# Designing an antibody against SepF

The target is cell division protein SepF, from environmental samples, possibly a single domain of it.

Target sequence (residues named without a prefix): MIVHRAVLDDITGIPDILDWLSDGDIVILEMSRLLTAETELKMAVDKIQSFVEADMAGEVIRLGQSRLLLLPSTFDISEGESFAY

Starting antibody Fv (heavy chain H: and light chain L:, each numbered sequentially): VH: EVQLVESGGDLVKPGGSLKLSCAASGFTDDWSWESWVRQTPDKRLEWVATIGFNGISTYYPDTVKGRFTISRDNAKNTLYLQMSSLKSEDTAMYYCTRRPGGGITSIRATPYWGQGTSVTVSS VL: NIMMTQSPSSLAVSAGEKVTMNCKSSQSIYIKFRKKDVLAWYQQKPGQSPKLLIYWASTRASGVPDRFTGSGSGTDFTLTISSVQTEDLAVYYCHQNYYGAGWTFGGGTKLEIK

Backbone model:
């Protein structure tokens, strides 16, 4: 099991992300470079959401405005107490 | 307070068309999955369509595939169902439903339902 | 397609009695990695929309009274109401949302209170 940190430059990077998730790995995905490319961003989000939430029963978790935490179906998240930092 | 409100149900003749709407309000969740479920006069519940958050991926059972089109307009917080080639067996109460996506824990069930809008297909 | 079969189709009990109703799927709806079955129960009171009661076979939705208990696994599932109240008059539906299979609801069990 590997935790990947990846930056999505365009939709051609999506197949690698899906392959990692299929292998049971975790992905932290940065999409900030797509925020001004509305159509491409929508396509990327759809492919990720469909695969993770519809096809594999995994979790898509938003981390702020431009990042995702992608969990394959083998992982749950333990919530802790909130901390002020 | 969250709310789903369907509209557009009507009496139509076989072969006709109808477009249903579902207005969503009060939701703070993002990346929601939205669906249509119908209840036939014999009280059975039947899934009709599902759409992902960005409106690209759509899913239908064979019974309506090719005749019904689900779509959503996130700027208006509105879900749609375009129905065509309507048959008497499409007579039902149509509910829109919503479940959170992009969250920490998936429940793979649909917790939010509208009140329904009635569609009758008869000569 | 995954068929969902509910039984009985209807029953009538007195307030305070225990009620059990069953739901059977035509194939497994178990998600190995979650170690859970993708089965939900809905309550539909007269004139109302369905309301989610139970998901993941045994987890109560928010605000659902403790008297409602979901159980079972594999293909055989049960909804139990430990002490029926008059407001429990409804039709109860089971529902599967297994990935790749589309949605299927059971035919419903109508609960009447004598």
């Amino acid at each position: 099991m590997i935790v990947h940190r990846a930056v999505l430059d365009d939709i051609t990077g999506i197949p690698d992300i899906l392959d990692w998730l299929s292998d049971g790995d975790i992905v932290i995905l940065e999409m900030s470079r797509l925020l001004t490319a509305e159509t491409e961003l929508k396509m990327a989000v759809d492919k990720i959401q469909s695969f993770v939430e519809a096809d594999m029963a995994g979790e898509v978790i938003r981390l702020g405005q431009s990042r995702l935490l992608l969990l394959p179906s083998t992982f749950d998240i333990s919530e802790g107490e909130s901390f002020a930092y | 307070e969250v709310q789903l409100v369907e509209s557009g149900g009507d009496l139509v003749k076989p072969g006709g068309s109808l477009k249903l709407s579902c207005a969503a309000s009060g939701f703070t969740d993002d990346w929601s999955w939205e669906s249509w479920v119908r209840q036939t006069p014999d009280k059975r519940l039947e899934w009709v369509a599902t759409i992902g958050f960005n409106g690209i991926s759509t899913y239908y059972p064979d019974t309506v595939k090719g005749r019904f089109t689900i779509s959503r307009d996130n700027a208006k917080n509105t879900l749609y169902l375009q129905m065509s080639s309507l048959k008497s067996e499409d007579t039902a109460m149509y509910y829109c439903t919503r479940r959170p996506g992009g969250g920490i824990t998936s429940i793979r069930a649909t917790p939010y339902w509208g009140q329904g809008t009635s569609v009758t297909v008869s000569s | 397609n995954i068929m969902m079969t509910q039984s009985p189709s209807s029953l009538a009990v007195s307030a305070g009695e225990k009620v059990t109703m069953n739901c059977k799927s035509s194939q497994s709806i178990y998600i190995k990695f979650r170690k859970k079955d993708v089965l939900a129960w809905y309550q539909q009171k007269p004139g109302q929309s369905p309301k989610l009661l139970i998901y993941w076979a045994s987890t109560r939705a928010s605000g659902v009274p403790d008297r409602f208990t979901g159980s079972g696994s594999g293909t055989d599932f049960t909804l139990t109401i430990s002490s029926v109240q008059t407001e429990d008059l409804a039709v109860y539906y089971c529902h599967q949302n297994y990935y790749g299979a589309g949605w299927t609801f059971g035919g419903g069990t109508k609960l009447e209170i004598k």

All structures and outcomes here are computed predictions, not laboratory measurements.

## The heavy-chain loops and the target helix

Q: H:Gly52 in CDR-H2 grazes Gln49, and the backbone of H:Gly102 in CDR-H3 hydrogen-bonds to Glu53. What does H:Gly52Ala/H:Gly102His do?

A: It is predicted to be damaging, so the starting design remains the current lead. No reliable pose emerges. Glycine fits tight spaces and unusual backbone angles, and one of these sites may need that freedom.

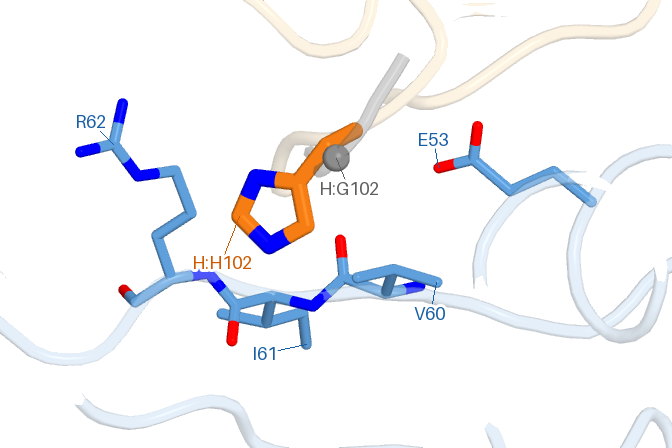
H:Gly102His is overlaid on the earlier pose near Glu53 and Val60 to Arg62, with the old side chain gray, the new one orange and target residues blue. In every panel, a dashed line is a polar contact in that particular model; only those that persist from model to model count as bonds in the text.

Q: H:Ile56 in CDR-H2 rests on Met43 and Asp46, while L:Tyr99 in CDR-L3 lies against Ala57. How does H:Ile56His/L:Tyr99Lys fare?

A: The pair is predicted to be advantageous and becomes the current lead. The pose shifts, and H:His56 only brushes Asp46. L:Lys99 lies along Asp55, Met56 and Ala57 and hydrogen-bonds to the Asp55 backbone. Lysine plausibly suits this acidic helix end, though neither mutation is tested alone.

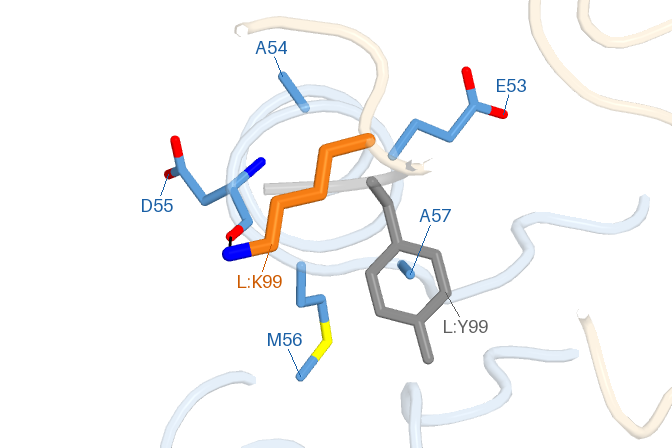
L:Tyr99Lys is shown beside Glu53 to Ala57, with the old binder overlaid on the new pose.

Q: H:Trp31 in CDR-H1 covers Val45, Arg62 and Leu68, and its backbone bonds to Gln49. H:Asn54 in CDR-H2 touches Lys42 and Asp46. What about H:Trp31Leu/H:Asn54Thr?

A: This mutant takes over as the current lead, with a change predicted to be advantageous. H:Leu31 keeps only the backbone bond. H:Thr54 contacts Lys42, Val45 and Asp46 and hydrogen-bonds to Asp46, as the H:Ser57 backbone now does too. Better anchoring on the helix may outweigh the lost tryptophan packing.

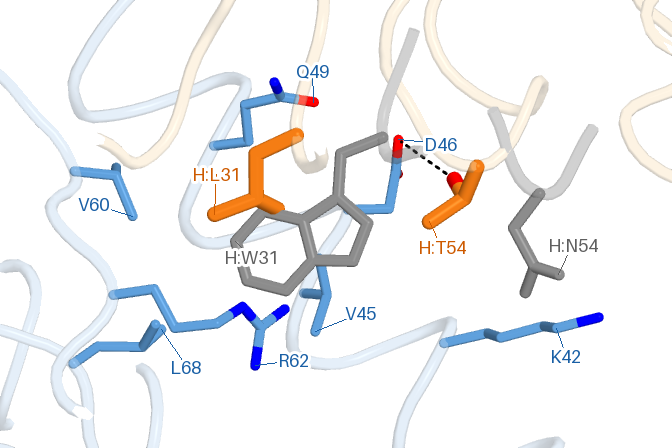
H:Trp31Leu/H:Asn54Thr is shown with Lys42, Val45, Asp46, Gln49 and Arg62.

## The light chain and the target loops

Q: L:Lys32 in CDR-L1 leans on Ile77, and L:Gly100 in CDR-L3 shares a backbone hydrogen bond with Glu53. Where does L:Lys32Tyr/L:Gly100His lead?

A: The result is predicted to be severely damaging. L:Tyr32 finds no lasting contact, and L:His100 touches Ala54 but loses the Glu53 bond. The pose moves, breaking the salt bridge from H:Arg108 to Glu59. A side chain at L:100 may prevent a close backbone approach.

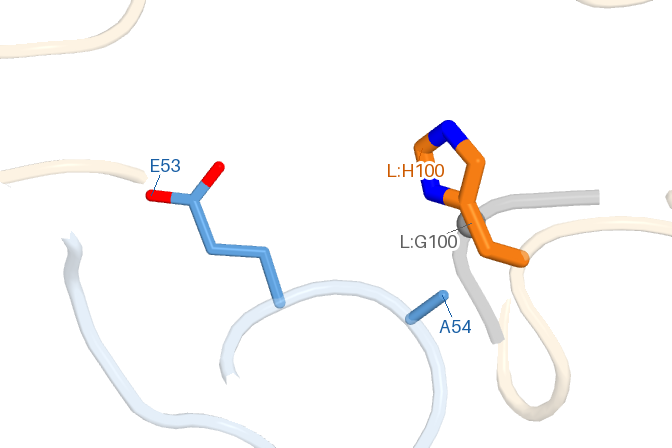
L:Gly100His is shown with Glu53 and Ala54, with the old binder overlaid on the new pose.

Q: H:Ile104 in CDR-H3 sits against Ile61, while L:Ile31 in CDR-L1 skims Ala57 and Ser73. What follows from H:Ile104Thr/L:Ile31Phe?

A: It is predicted to be very damaging. L:Phe31 packs against Met56 and Ala57, but H:Thr104 leaves Ile61 and barely reaches Glu79. The shifted pose loses hydrogen bonds from H:Thr54 to Asp46 and H:Gly102 to Arg62. The new aromatic contact may come at the expense of the wider fit.

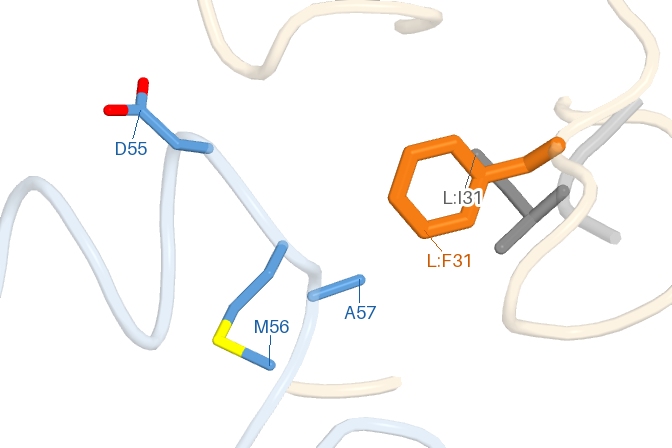
L:Ile31Phe is shown beside Asp55, Met56 and Ala57, with the old binder overlaid on the new pose.

## The helix face and the neighbouring strand

Q: In CDR-H2, the H:Phe53 backbone bonds to Gln49, and H:Ser57 bonds to Asp46 through both backbone and side chain. What happens with H:Phe53Met/H:Ser57Lys?

A: The mutations are predicted to be highly damaging, and no dependable pose remains. Although lysine complements the charge of Asp46, it may be too long to replace serine's close hydrogen bond. Losing the aromatic ring could also matter.

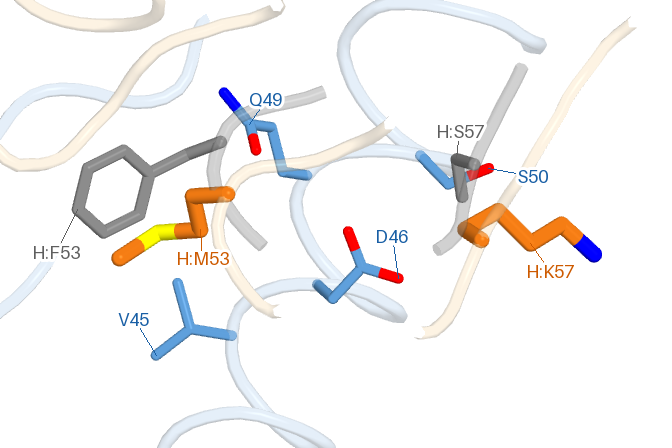
H:Phe53Met/H:Ser57Lys is shown with Val45, Asp46, Gln49 and Ser50.

Q: H:Tyr59 in CDR-H2 lies on Ala54, and H:Gly102 now pairs backbone to backbone with Arg62. How does H:Tyr59Asn/H:Gly102Val turn out?

A: It is predicted to be severely damaging, with no credible placement on the target. Both replacements of H:Gly102 have now accompanied a lost pose, suggesting little room beside the strand, though each came with another mutation.

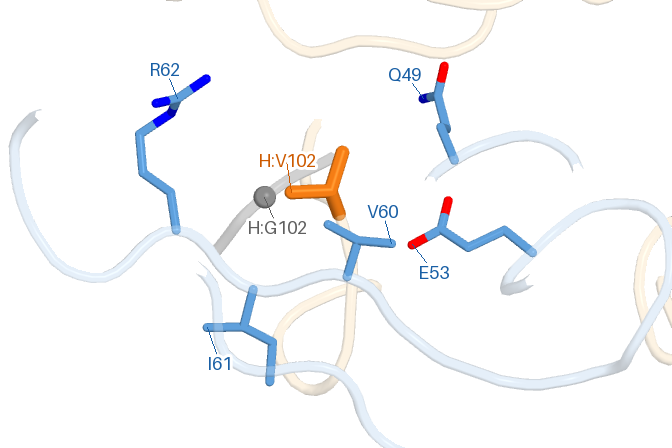
H:Gly102Val is overlaid on the earlier pose near Gln49, Glu53 and Val60 to Arg62.

Q: H:Leu31 bonds to Gln49 through its backbone, and L:Trp56 in CDR-L2 hardly touches Glu59. What comes of H:Leu31Asn/L:Trp56Tyr?

A: This pair is predicted to be very damaging and yields no trustworthy pose. The modest original contacts do not explain so large an effect. Either hydrophobic side chain might help support its loop.

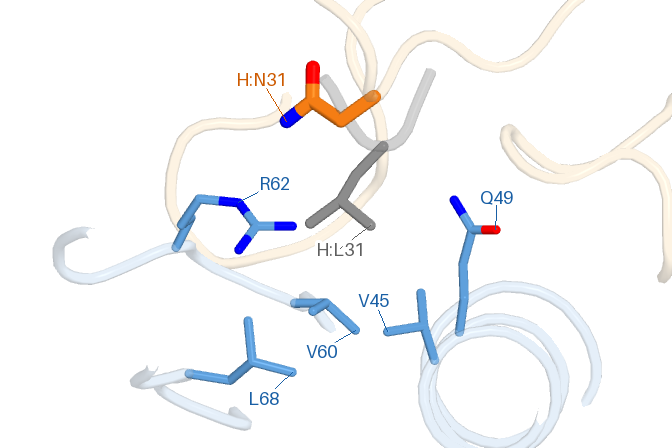
H:Leu31Asn is overlaid on the earlier pose near Val45, Gln49, Val60, Arg62 and Leu68.

Q: H:His56 rests on Asp46, and L:Arg34 in CDR-L1 forms a salt bridge with Glu59. What is the effect of H:His56Asn/L:Arg34Tyr?

A: The exchange is predicted to be damaging. H:Asn56 still touches Asp46, while L:Tyr34 packs against Glu59 and Leu71 and bonds to the Glu59 backbone. H:Arg99 gains a salt bridge to Glu59, but contacts with Ile61 and Ala57 are lost elsewhere. The rearrangement apparently does not make up for the original charge pair and packing.

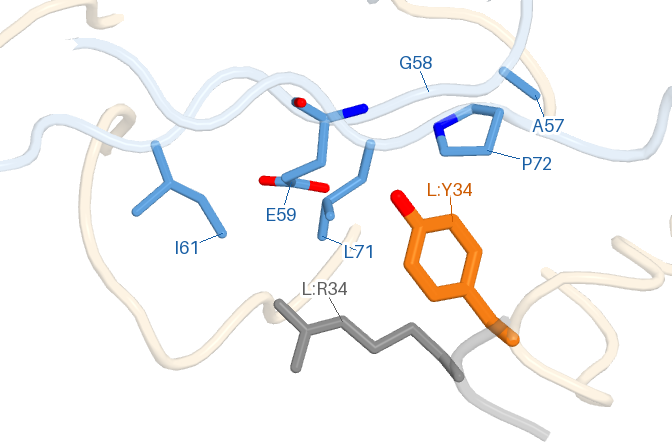
L:Arg34Tyr is shown with Ala57 to Glu59, Ile61, Leu71 and Pro72.

Q: H:Thr54 hydrogen-bonds to Asp46 and touches Lys42 and Val45, while H:Tyr59 covers Ala54. What does H:Thr54Leu/H:Tyr59Phe bring?

A: A change predicted to be highly damaging, without a settled pose. Both mutations remove a hydroxyl, and leucine cannot reproduce threonine's bond to Asp46. That is a plausible cause, but H:Tyr59 has now been replaced in two mutants that lose the pose and may matter too.

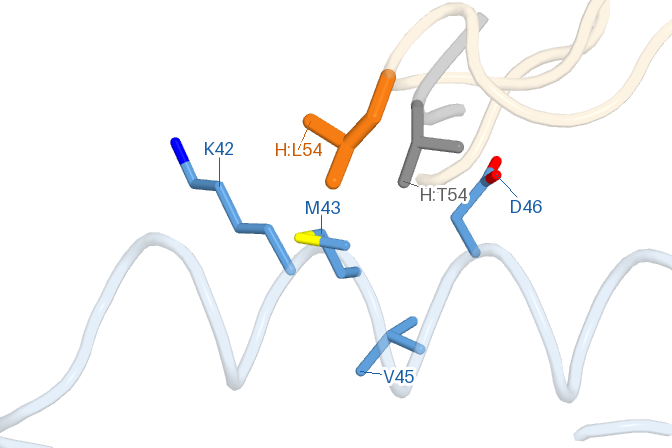
H:Thr54Leu is shown with Lys42, Met43, Val45 and Asp46.

Q: H:Trp33 in CDR-H1 spans Gln49, Glu53 and Ala54 and hydrogen-bonds to Glu53, while H:Ser57 holds Asp46. How about H:Trp33Tyr/H:Ser57Gly?

A: Together they are predicted to be severely damaging, and the antibody has no convincing pose. Glycine lacks serine's hydroxyl, and tyrosine offers a smaller ring with a differently placed donor. Two attachments to the helix are probably disturbed at once.

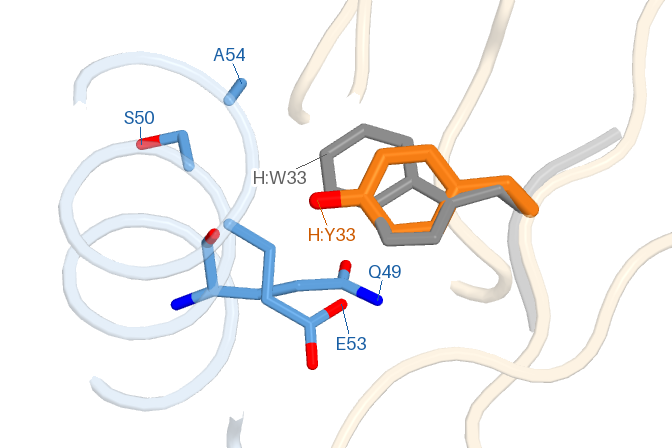
H:Trp33Tyr is overlaid on the earlier pose beside Gln49, Ser50, Glu53 and Ala54.

## CDR-H2 and the rim of the site

Q: H:Phe53 offers its backbone to Gln49, and H:Gly103 in CDR-H3 just reaches Ile61. What does H:Phe53Trp/H:Gly103Val do?

A: It is predicted to be advantageous and becomes the current lead. H:Trp53 keeps the Gln49 bond and adds packing against Val45, while H:Val103 still only grazes Ile61. Elsewhere, H:Ser57 bonds to Ser50 and L:Phe33 to the Phe75 backbone. The larger ring may cover the helix better, though the credit cannot be divided.

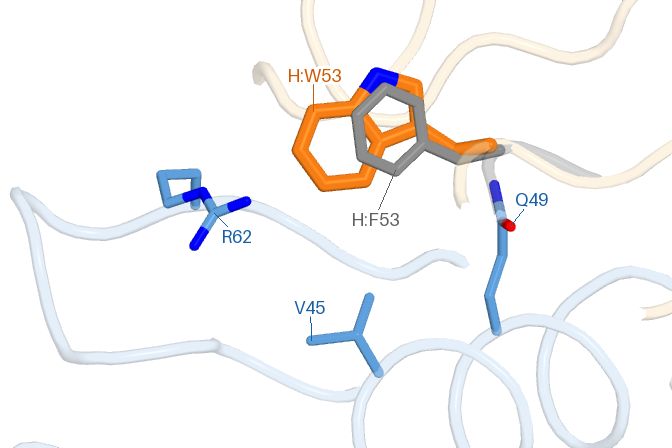
H:Phe53Trp is shown with Val45, Gln49 and Arg62.

Q: H:Gly52 still skims Gln49, and L:Lys32 now lies against Asp76. How does H:Gly52Leu/L:Lys32Asn compare?

A: Predicted to be advantageous, this mutant is the new current lead. H:Leu52 packs against Asp46 and Gln49, while L:Asn32 only brushes Phe75 and Ile77. H:Leu31 gains contact with Gln49 and Arg62, although H:Trp53 loses its backbone bond. Leucine seems to fill spare room, which suggests that H:Gly102His was the greater problem in the earlier mutant containing H:Gly52Ala.

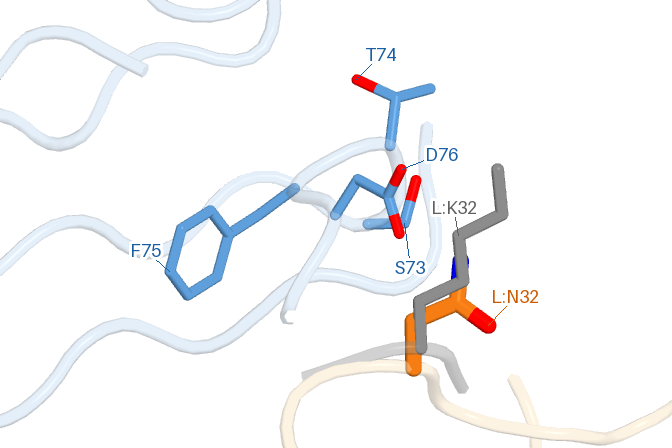
L:Lys32Asn is shown beside Ser73 to Asp76.

Q: H:Arg108 in CDR-H3 forms a salt bridge with Glu59 and bonds to the backbone of Ala57, which L:Ile31 also touches. What follows from H:Arg108His/L:Ile31Glu?

A: The outcome is predicted to be very damaging. The pose shifts, H:His108 retains only a hydrogen bond to Glu59, and L:Glu31 scarcely meets Ala57. Histidine lacks arginine's reach and dependable charge, and glutamate probably suits this acidic neighbourhood poorly.

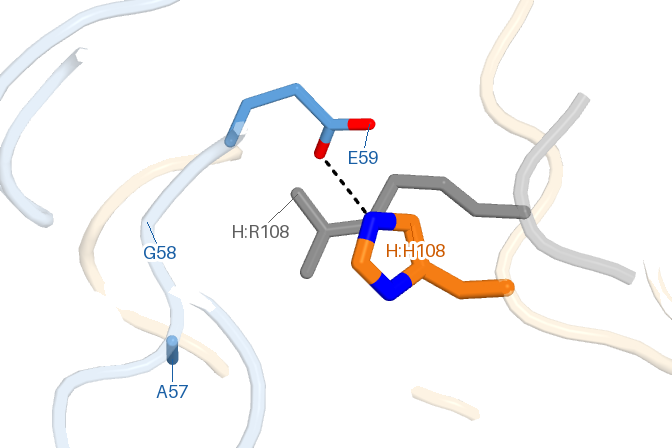
H:Arg108His is shown with Ala57, Gly58 and Glu59.

Q: H:His56 contacts Met43 and Asp46, and H:Thr105 in CDR-H3 touches Tyr85. What happens with H:His56Arg/H:Thr105Trp?

A: The pair is predicted to be tolerated, making no real difference, so the current lead stays. H:Arg56 keeps both contacts, H:Trp105 has no steady partner, and some CDR-L1 contacts with Glu81 and Phe83 disappear. These contacts with the target's tail may contribute little.

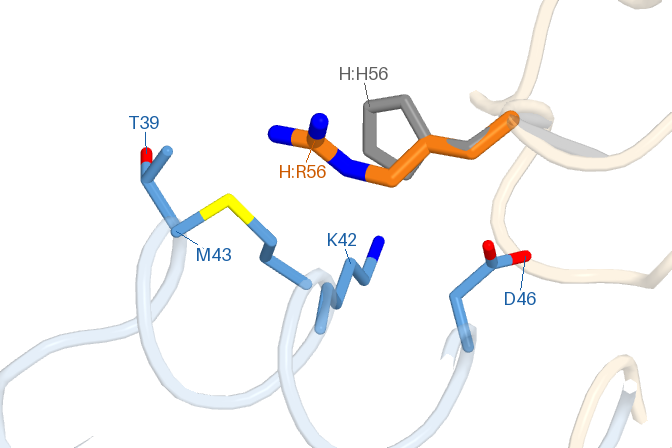
H:His56Arg is shown with Thr39, Lys42, Met43 and Asp46.

Q: H:Leu52 nestles against Asp46 and Gln49, and L:Tyr98 in CDR-L3 rests on Ala57. Where does H:Leu52Phe/L:Tyr98Gly lead?

A: It is predicted to be highly damaging. H:Phe52 trades Asp46 for Ser50, and L:Gly98 hardly reaches Ala57. H:Leu31 stops packing against Gln49 and Arg62, and H:Trp53 leaves Lys42. The ring may be too bulky for leucine's space, while glycine leaves a gap.

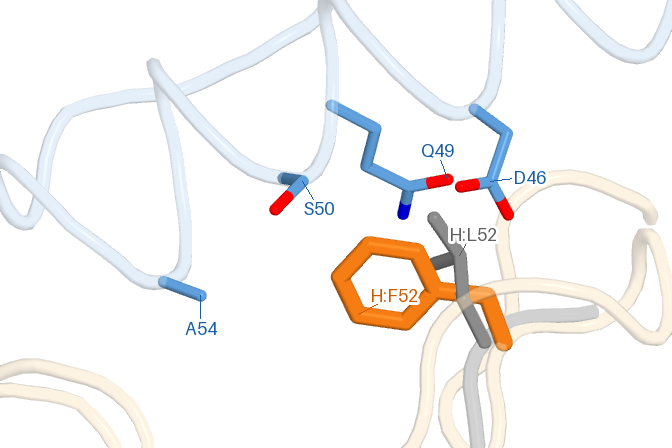
H:Leu52Phe is shown with Asp46, Gln49, Ser50 and Ala54.

## The whole interface

The best design carries H:Trp31Leu/H:Gly52Leu/H:Phe53Trp/H:Asn54Thr/H:Ile56His/H:Gly103Val/L:Lys32Asn/L:Tyr99Lys. It is predicted to be far better than the start, with a confidently modelled interface.

Final sequence: VH: EVQLVESGGDLVKPGGSLKLSCAASGFTDDLSWESWVRQTPDKRLEWVATILWTGHSTYYPDTVKGRFTISRDNAKNTLYLQMSSLKSEDTAMYYCTRRPGGVITSIRATPYWGQGTSVTVSS VL: NIMMTQSPSSLAVSAGEKVTMNCKSSQSIYINFRKKDVLAWYQQKPGQSPKLLIYWASTRASGVPDRFTGSGSGTDFTLTISSVQTEDLAVYYCHQNYKGAGWTFGGGTKLEIK

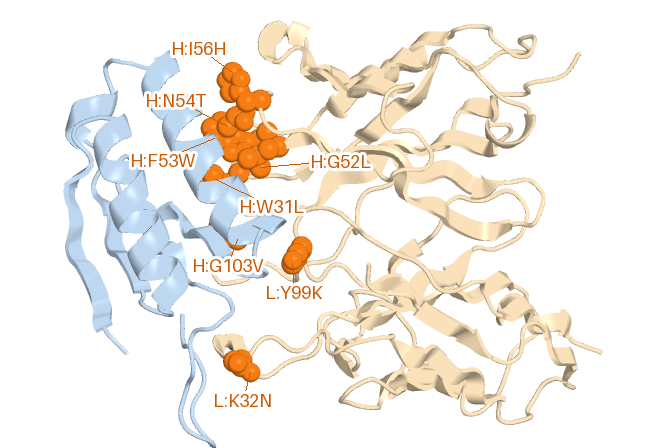
The final complex shows the target in pale blue, the binder in pale orange and side chains that differ from the start as orange spheres.

Because mutations came in pairs, the preferences of single positions remain inferences. On the helix, the predictions favor small hydroxyl side chains at H:54 and H:57 for Asp46, with leucine at H:52. They favor tryptophan at H:53 over Lys42 and Val45, tryptophan at H:33 for Glu53, tyrosine at H:59 over Ala54, and leucine at H:31 against Gln49 and Arg62.

Along the following loop and strand, they favor lysine at L:99 near Asp55, arginines at H:108 and L:34 for Glu59, and L:Ile31 and L:Tyr98 against Ala57. H:Asp30 retains its salt bridge to Arg62, and L:Phe33 covers a patch including Leu71, Phe75, Ile77 and Phe83. H:56 and H:105 appear more flexible.

The predictions argue against adding side chains at H:Gly102 and L:Gly100, whose backbones bond to the target. They also disfavor an aromatic ring at H:52, an acid at L:31, and removing the hydroxyls that hold Asp46 or the positive charges that meet Glu59.